# Fitting a nanobody to an acidic protein surface

The starting design was a nanobody that rested its CDR2 and CDR3 loops against a glutamate-rich face of its target, phosphoenolpyruvate--glycerone phosphotransferase from Eubacteriales.

The target sequence: MVGILLVSHVQSLADGVKELAKMIAPSVPIVAIGGLPDGSPGTDVERIFSGLNEVDQGDGVMIFMDLGSAVMSTEMALEFDPNEKHIMQNAPMVEGTIVAASAIQAGSTLEEACSLVESQRNVDKF

The starting nanobody: EVQLVESGGGLVKPGGSLRLSCAASGRSISDFGMAWFRQAPGKEREFVSAISRSGNIFYADSVKGRFTISRDNAKNSLYLQMNSLRAEDTAVYYCAANSRYRSLRSPSSFDYWGQGTLVTVSS

We number residues sequentially along each chain, without an antibody scheme. In CDR2, S52, S54 and N56 all hydrogen-bonded to the target's E75, while F58 lay against its E79. CDR3 also held that E79, paired its Y101 backbone with target M88, and extended R100 to target E111 and E118. The structures were modeled, so read every effect on binding as a prediction, not a measurement.

Each design was built on the best one so far, the parent sequence, and compared with it.

## 1. I57T/R100L/S103A/S109T

Before these changes, I57 had no steady contact, and R100 lay on target I87 with salt bridges to E111 and E118. S103 hydrogen-bonded to target E79 and touched P82, while S109 grazed target E84.

The combination was predicted to boost binding and became the parent sequence. A103 nestled against target L78 and P82, and T109 replaced the binder's S108 against target E84. T57 and L100 held nothing steadily. Alanine may have suited that nonpolar spot, though no change was isolated.

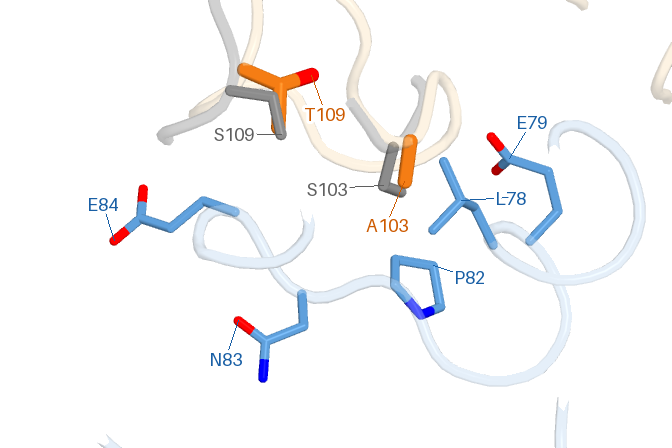
S103A and S109T, with old side chains gray, new ones orange, and target L78, E79, P82, N83 and E84 blue. Here and below, any dashes link polar atoms that lie close in one sampled model; the discussion ignores those that don't recur across predictions.

## 2. S54G/R102N/A103Y

S54 had hydrogen-bonded to target E75, R102 had rested on target E84 and I87, and A103 had sat against target L78 and P82.

By the model, this design was far less likely to bind, and it could not be placed reliably. Tyrosine may have been too large for the alanine's space, while glycine removed a hydrogen-bonding hydroxyl.

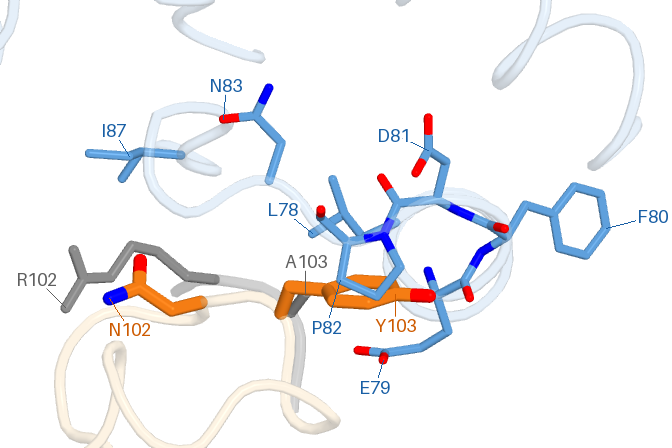
A103Y and R102N laid onto the parent's pose, beside target L78 through N83 and I87.

## 3. S106L

Here a single serine in CDR3, which had only brushed the target's P82, became leucine.

The change was predicted to boost binding and was carried forward. L106 lay across the target loop of P82, N83 and E84, probably covering surface that serine was too short to reach. Over in CDR2, S54 gained contact with target M72, and N56 with target M76.

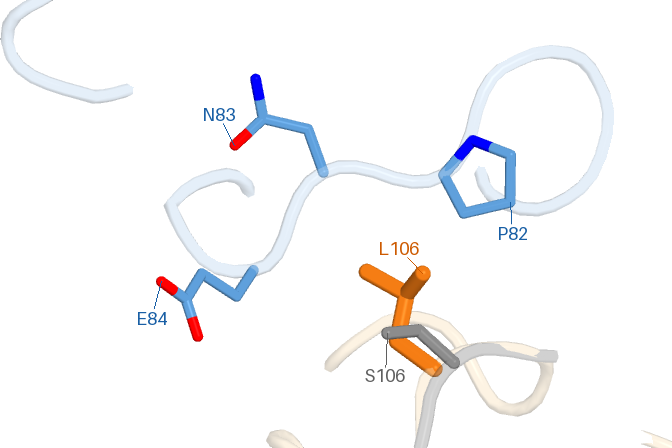
S106L beside the target's P82, N83 and E84.

## 4. S52N/S54R/F58N/S108D

S52 and S54 had both hydrogen-bonded to target E75, with S54 also touching target M72. F58 had covered target M76 and E79, and S108 had hydrogen-bonded to target E84.

Together, the changes were predicted to diminish binding sharply. N52 kept its bond, but R54 kept only the methionine contact, N58 scarcely reached the target, and the binder's N56 lost its contacts. D108 put a negative charge beside target E84. Repulsion and a loosened CDR2 could both have contributed.

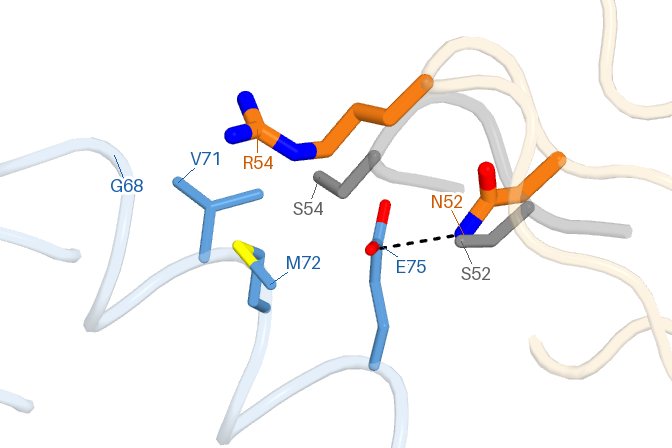
S54R and S52N near target G68, V71, M72 and E75.

## 5. L100R

The binder's L100 had no lasting partner on the target, and this change put the starting arginine back.

The model left the design about as likely to bind as before, so the parent sequence kept leucine. R100 formed a salt bridge with target E111, while R102 lost its hydrogen bond to the target's E84 backbone. Perhaps gain and loss cancelled, or one salt bridge added little against competing water.

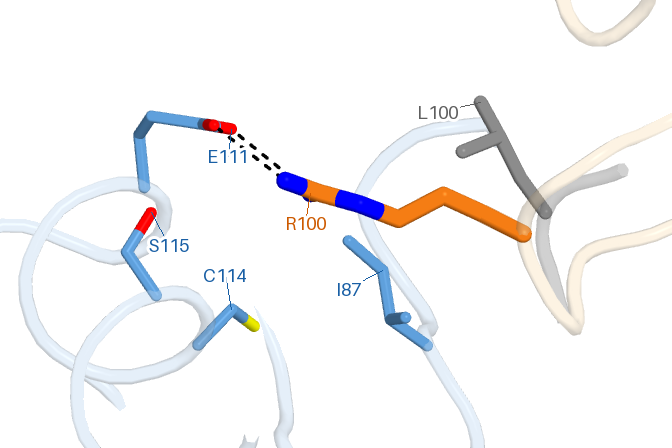
L100R with target I87, E111, C114 and S115.

## 6. S54K/L106K/S108N/T109R

In the parent sequence, S54 met target M72 and E75, and L106 covered the target loop from P82 to E84. S108 hydrogen-bonded to that E84, and T109 leaned on it.

This design came out much less likely to bind, with no dependable placement in the model. Three added positive charges might seem to suit an acidic face, but the long side chains probably could not reproduce the close fit of those they replaced.

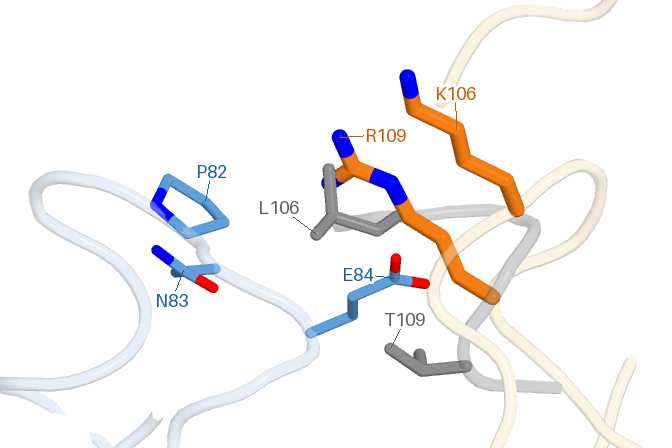
L106K and T109R laid onto the parent's pose, beside target P82, N83 and E84.

## 7. S54L/N56L/Y101E

S54 and N56 had each engaged target M72 and E75, with N56 also touching target M76. Y101 had contacted and hydrogen-bonded to target M88 and N90.

These changes were predicted to diminish binding greatly, and no trustworthy complex emerged. Leucine side chains cannot hydrogen-bond, and glutamate brought negative charge toward an acidic surface; either could have been responsible.

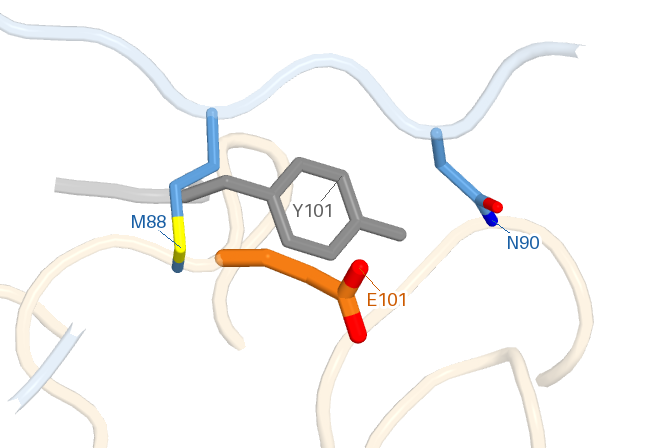
Y101E beside the target's M88 and N90.

## 8. F58I/L104I/T109S

F58 had lain over target M76 and E79, L104 had bonded to that glutamate through its backbone, and T109 had touched target E84.

The model made this design far less likely to bind. I104 kept the backbone bond, but I58 lost target M76 and S109 had no steady contact. The binder's S52 and R105 also lost packing against target E75 and E79, respectively. Isoleucine may have been a poor substitute for a broad ring, though its branching at 104 could also have strained the loop.

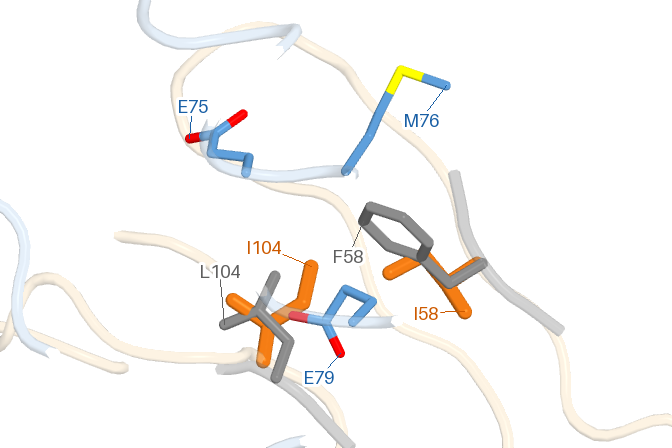
F58I and L104I with target E75, M76 and E79.

## 9. L104Q

The only steady contact L104 had made was a backbone hydrogen bond to the target's E79.

Glutamine alone was predicted to diminish binding severely, leaving the nanobody's position uncertain. The contacts did not explain this, since glutamine has the same backbone. Perhaps leucine helped hold CDR3 in shape.

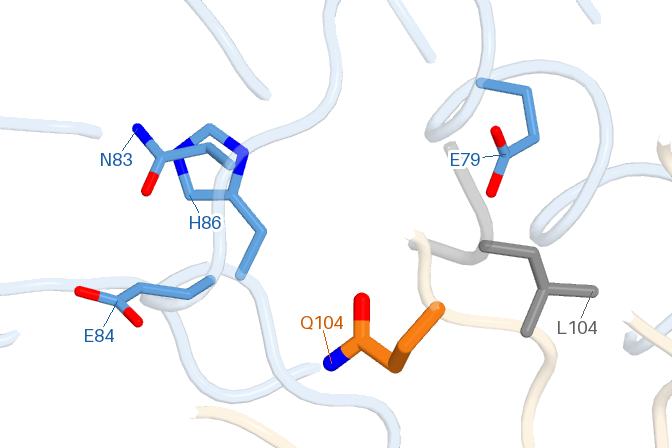
L104Q near target E79, N83, E84 and H86.

## 10. R53L/L100R/T109S

R53 had only skimmed target E75, L100 had lacked a steady partner, and T109 had rested on target E84.

By the model, this design was more likely to bind, and it became the parent sequence. R100 formed salt bridges with target E111 and E118, hydrogen-bonded to S115, and lay along I87 and C114. The backbones of L53 and S54 bonded to target E75, while Y101 traded target N90 for E75 and L78. S109 hardly reached target E84.

Arginine alone had made no clear difference in design 5, so the gain probably depended on the accompanying changes, perhaps through a slightly different seating of both loops.

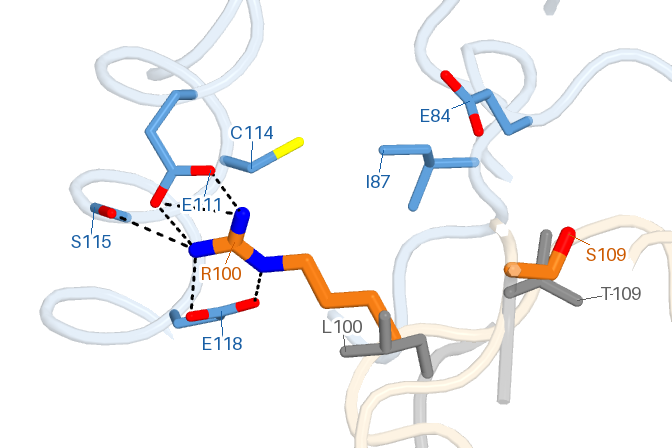
L100R and T109S with target E84, I87, E111, C114, S115 and E118.

## 11. F58P

The ring of F58 had spanned M76 and E79, about a turn apart on the target's helix.

Proline was predicted to diminish binding by a wide margin. P58 made no steady contact, and Y101 slipped from target E75 and L78 back to N90. Losing the ring likely removed useful packing, and proline may also have distorted the backbone.

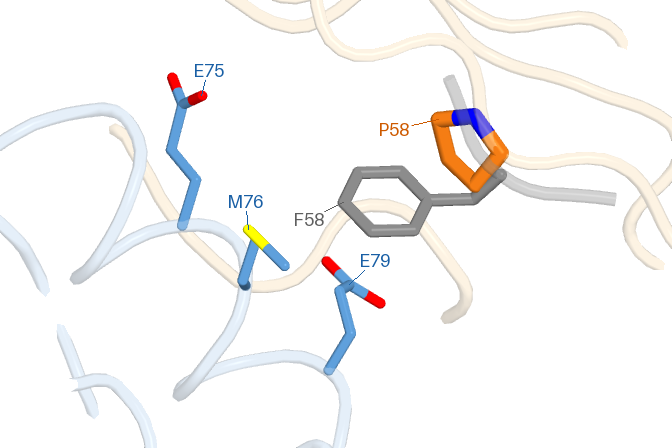
F58P beside target E75, M76 and E79.

## 12. R100K

Lysine replaced the arginine that had reached the target's I87, E111, C114, S115 and E118.

The design was less likely to bind, by the model. K100 held none of those partners steadily, and R102 no longer packed against target E84. Charge alone seemed insufficient: arginine's longer reach and forked tip can engage several groups at once.

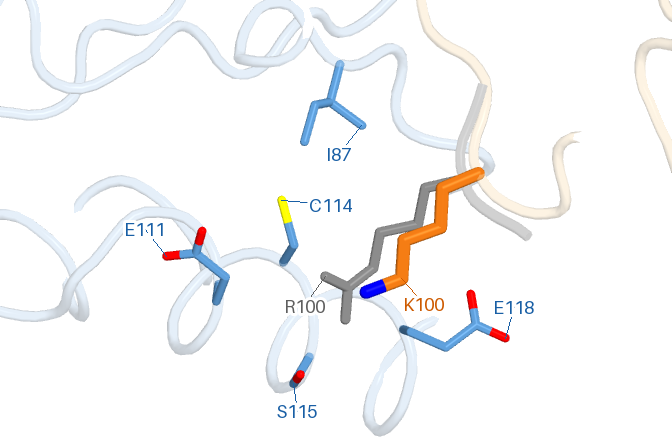
R100K with target I87, E111, C114, S115 and E118.

## 13. F58N/N98T/R100L

F58 had covered target M76 and E79, N98 had no regular contact, and R100 had held its network around target E111 and E118.

The three changes were predicted to diminish binding steeply. N58 merely grazed target E79, T98 still had no partner, and L100 kept only target I87. CDR2 lost some contacts with target M72 and E75, while Y101 returned to target N90. The missing ring and salt bridges were plausible causes, though their shares could not be separated.

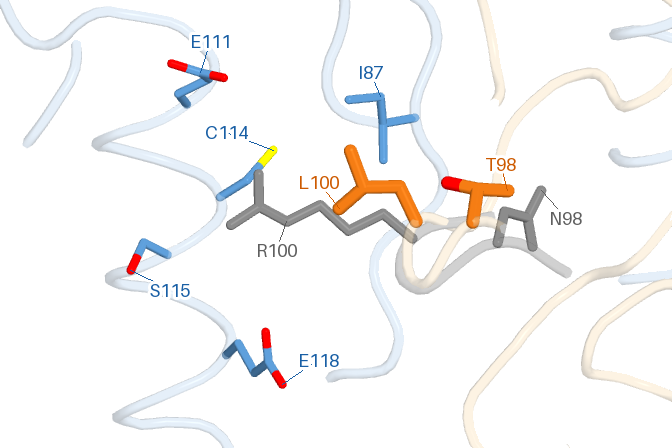
R100L and N98T with target I87, E111, C114, S115 and E118.

## 14. A103L

The methyl group of A103 had sat against the target's L78 and P82, and leucine offered a larger nonpolar side chain.

That made the nanobody far less likely to bind, by the model, which found no convincing arrangement. The space was probably too tight, a reading that also fitted the tyrosine in design 2.

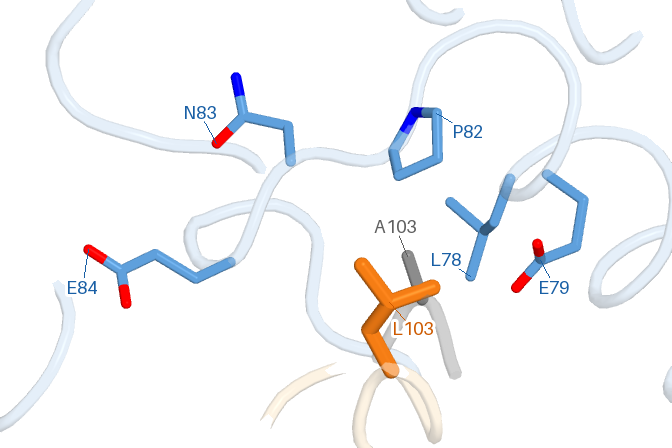
A103L near target L78, E79, P82, N83 and E84.

## 15. N56Y/F58K/R105K/L106Y

N56 and F58 had lined the target's helix from M72 to E79. R105 had held target E79 by a backbone bond and a salt bridge while touching P82, and L106 had covered the target's adjoining loop.

This set was predicted to diminish binding heavily, and its contacts could not be read with confidence. Disturbing the hydrogen bonds and packing of both loops at once may have left too little support.

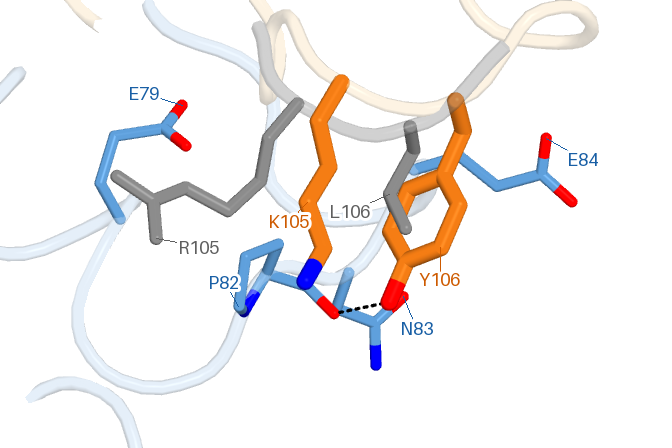
L106Y and R105K beside target E79, P82, N83 and E84.

## 16. S54Y/L104H/R105S

S54 had touched target M72 and bonded to E75 through both backbone and hydroxyl. L104 and R105 had together gripped target E79.

By the model, binding became much less likely, with no settled orientation. Tyrosine may have crowded the helix, and serine could not form a salt bridge. Replacing L104 had also been costly by itself in design 9.

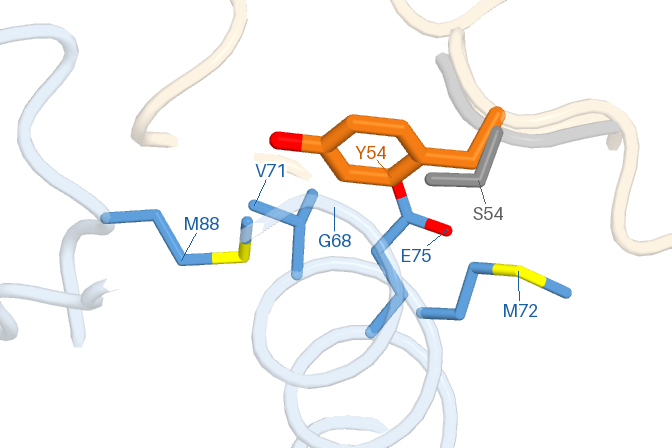
S54Y laid onto the parent's pose, with target G68, V71, M72, E75 and M88.

## 17. F58S/Y101I/R105L/L106F

Y101 had lain against target E75, L78 and M88, pairing backbones with the last. F58 had met target M76 and E79, while R105 and L106 together covered target E79 and P82 through E84.

The changes were predicted to diminish binding markedly, and the model gave no reliable complex. Removing two aromatic rings and a salt bridge probably cost more than a new ring at 106 could supply.

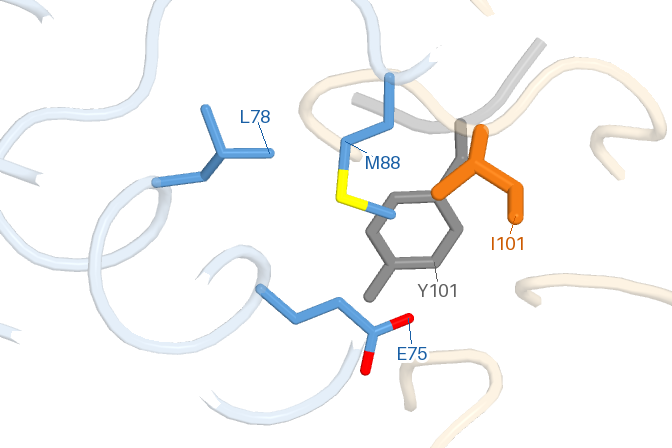
Y101I beside target E75, L78 and M88.

## 18. S54T/F58R/L106H

S54 had fitted against target M72 and E75, F58 against target M76 and E79, and L106 against target P82 through E84.

This design was far less likely to bind, by the model, and its placement stayed unresolved. Threonine kept a hydroxyl but added a methyl that may not have fitted, while more polar residues at 58 and 106 may have spoiled the packing.

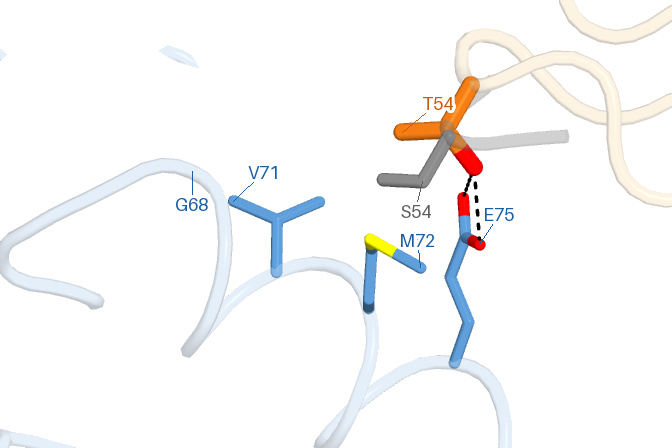
S54T near target G68, V71, M72 and E75.

## The best design and what the target wanted

Design 10 was the best overall, far more likely to bind than the start by the model, and with a confidently predicted interface. It carried R53L/I57T/S103A/S106L, as positions 100 and 109 had returned to their starting residues.

Its sequence: EVQLVESGGGLVKPGGSLRLSCAASGRSISDFGMAWFRQAPGKEREFVSAISLSGNTFYADSVKGRFTISRDNAKNSLYLQMNSLRAEDTAVYYCAANSRYRALRLPSSFDYWGQGTLVTVSS

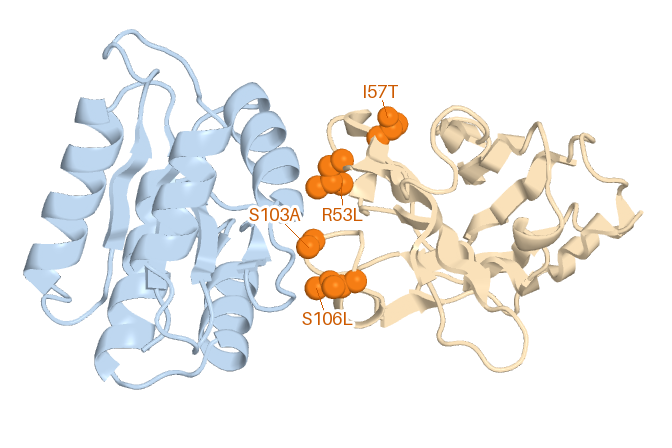
The whole final complex, with the target pale blue, the binder pale orange, and side chains that differ from the start as orange spheres.

Along the target's helix, the predictions favored small hydrogen-bond donors around E75, supplied by the binder's S52, S54 and N56, with the aromatic F58 over target M76 and E79. In CDR3 they favored a small alanine at 103 against target L78 and P82, and leucine over serine at 106, the only gain traced to a single change. Leucine at 104 and arginine at 105 held target E79, while Y101 paired with target M88. The evidence for binder positions 52, 53, 54, 56, 101 and 105 came only from combined changes.

At binder position 100, the predictions favored arginine over lysine for reaching target E111 and E118, though its value seemed to depend on the surrounding sequence. They went against bulk at 103, glutamine at 104 and every design that gave up F58 or S54, as well as those that added an acid at 101 or 108. Acidic as this face was, the predictions favored closely fitted hydrogen bonds and nonpolar packing over simply adding positive charge.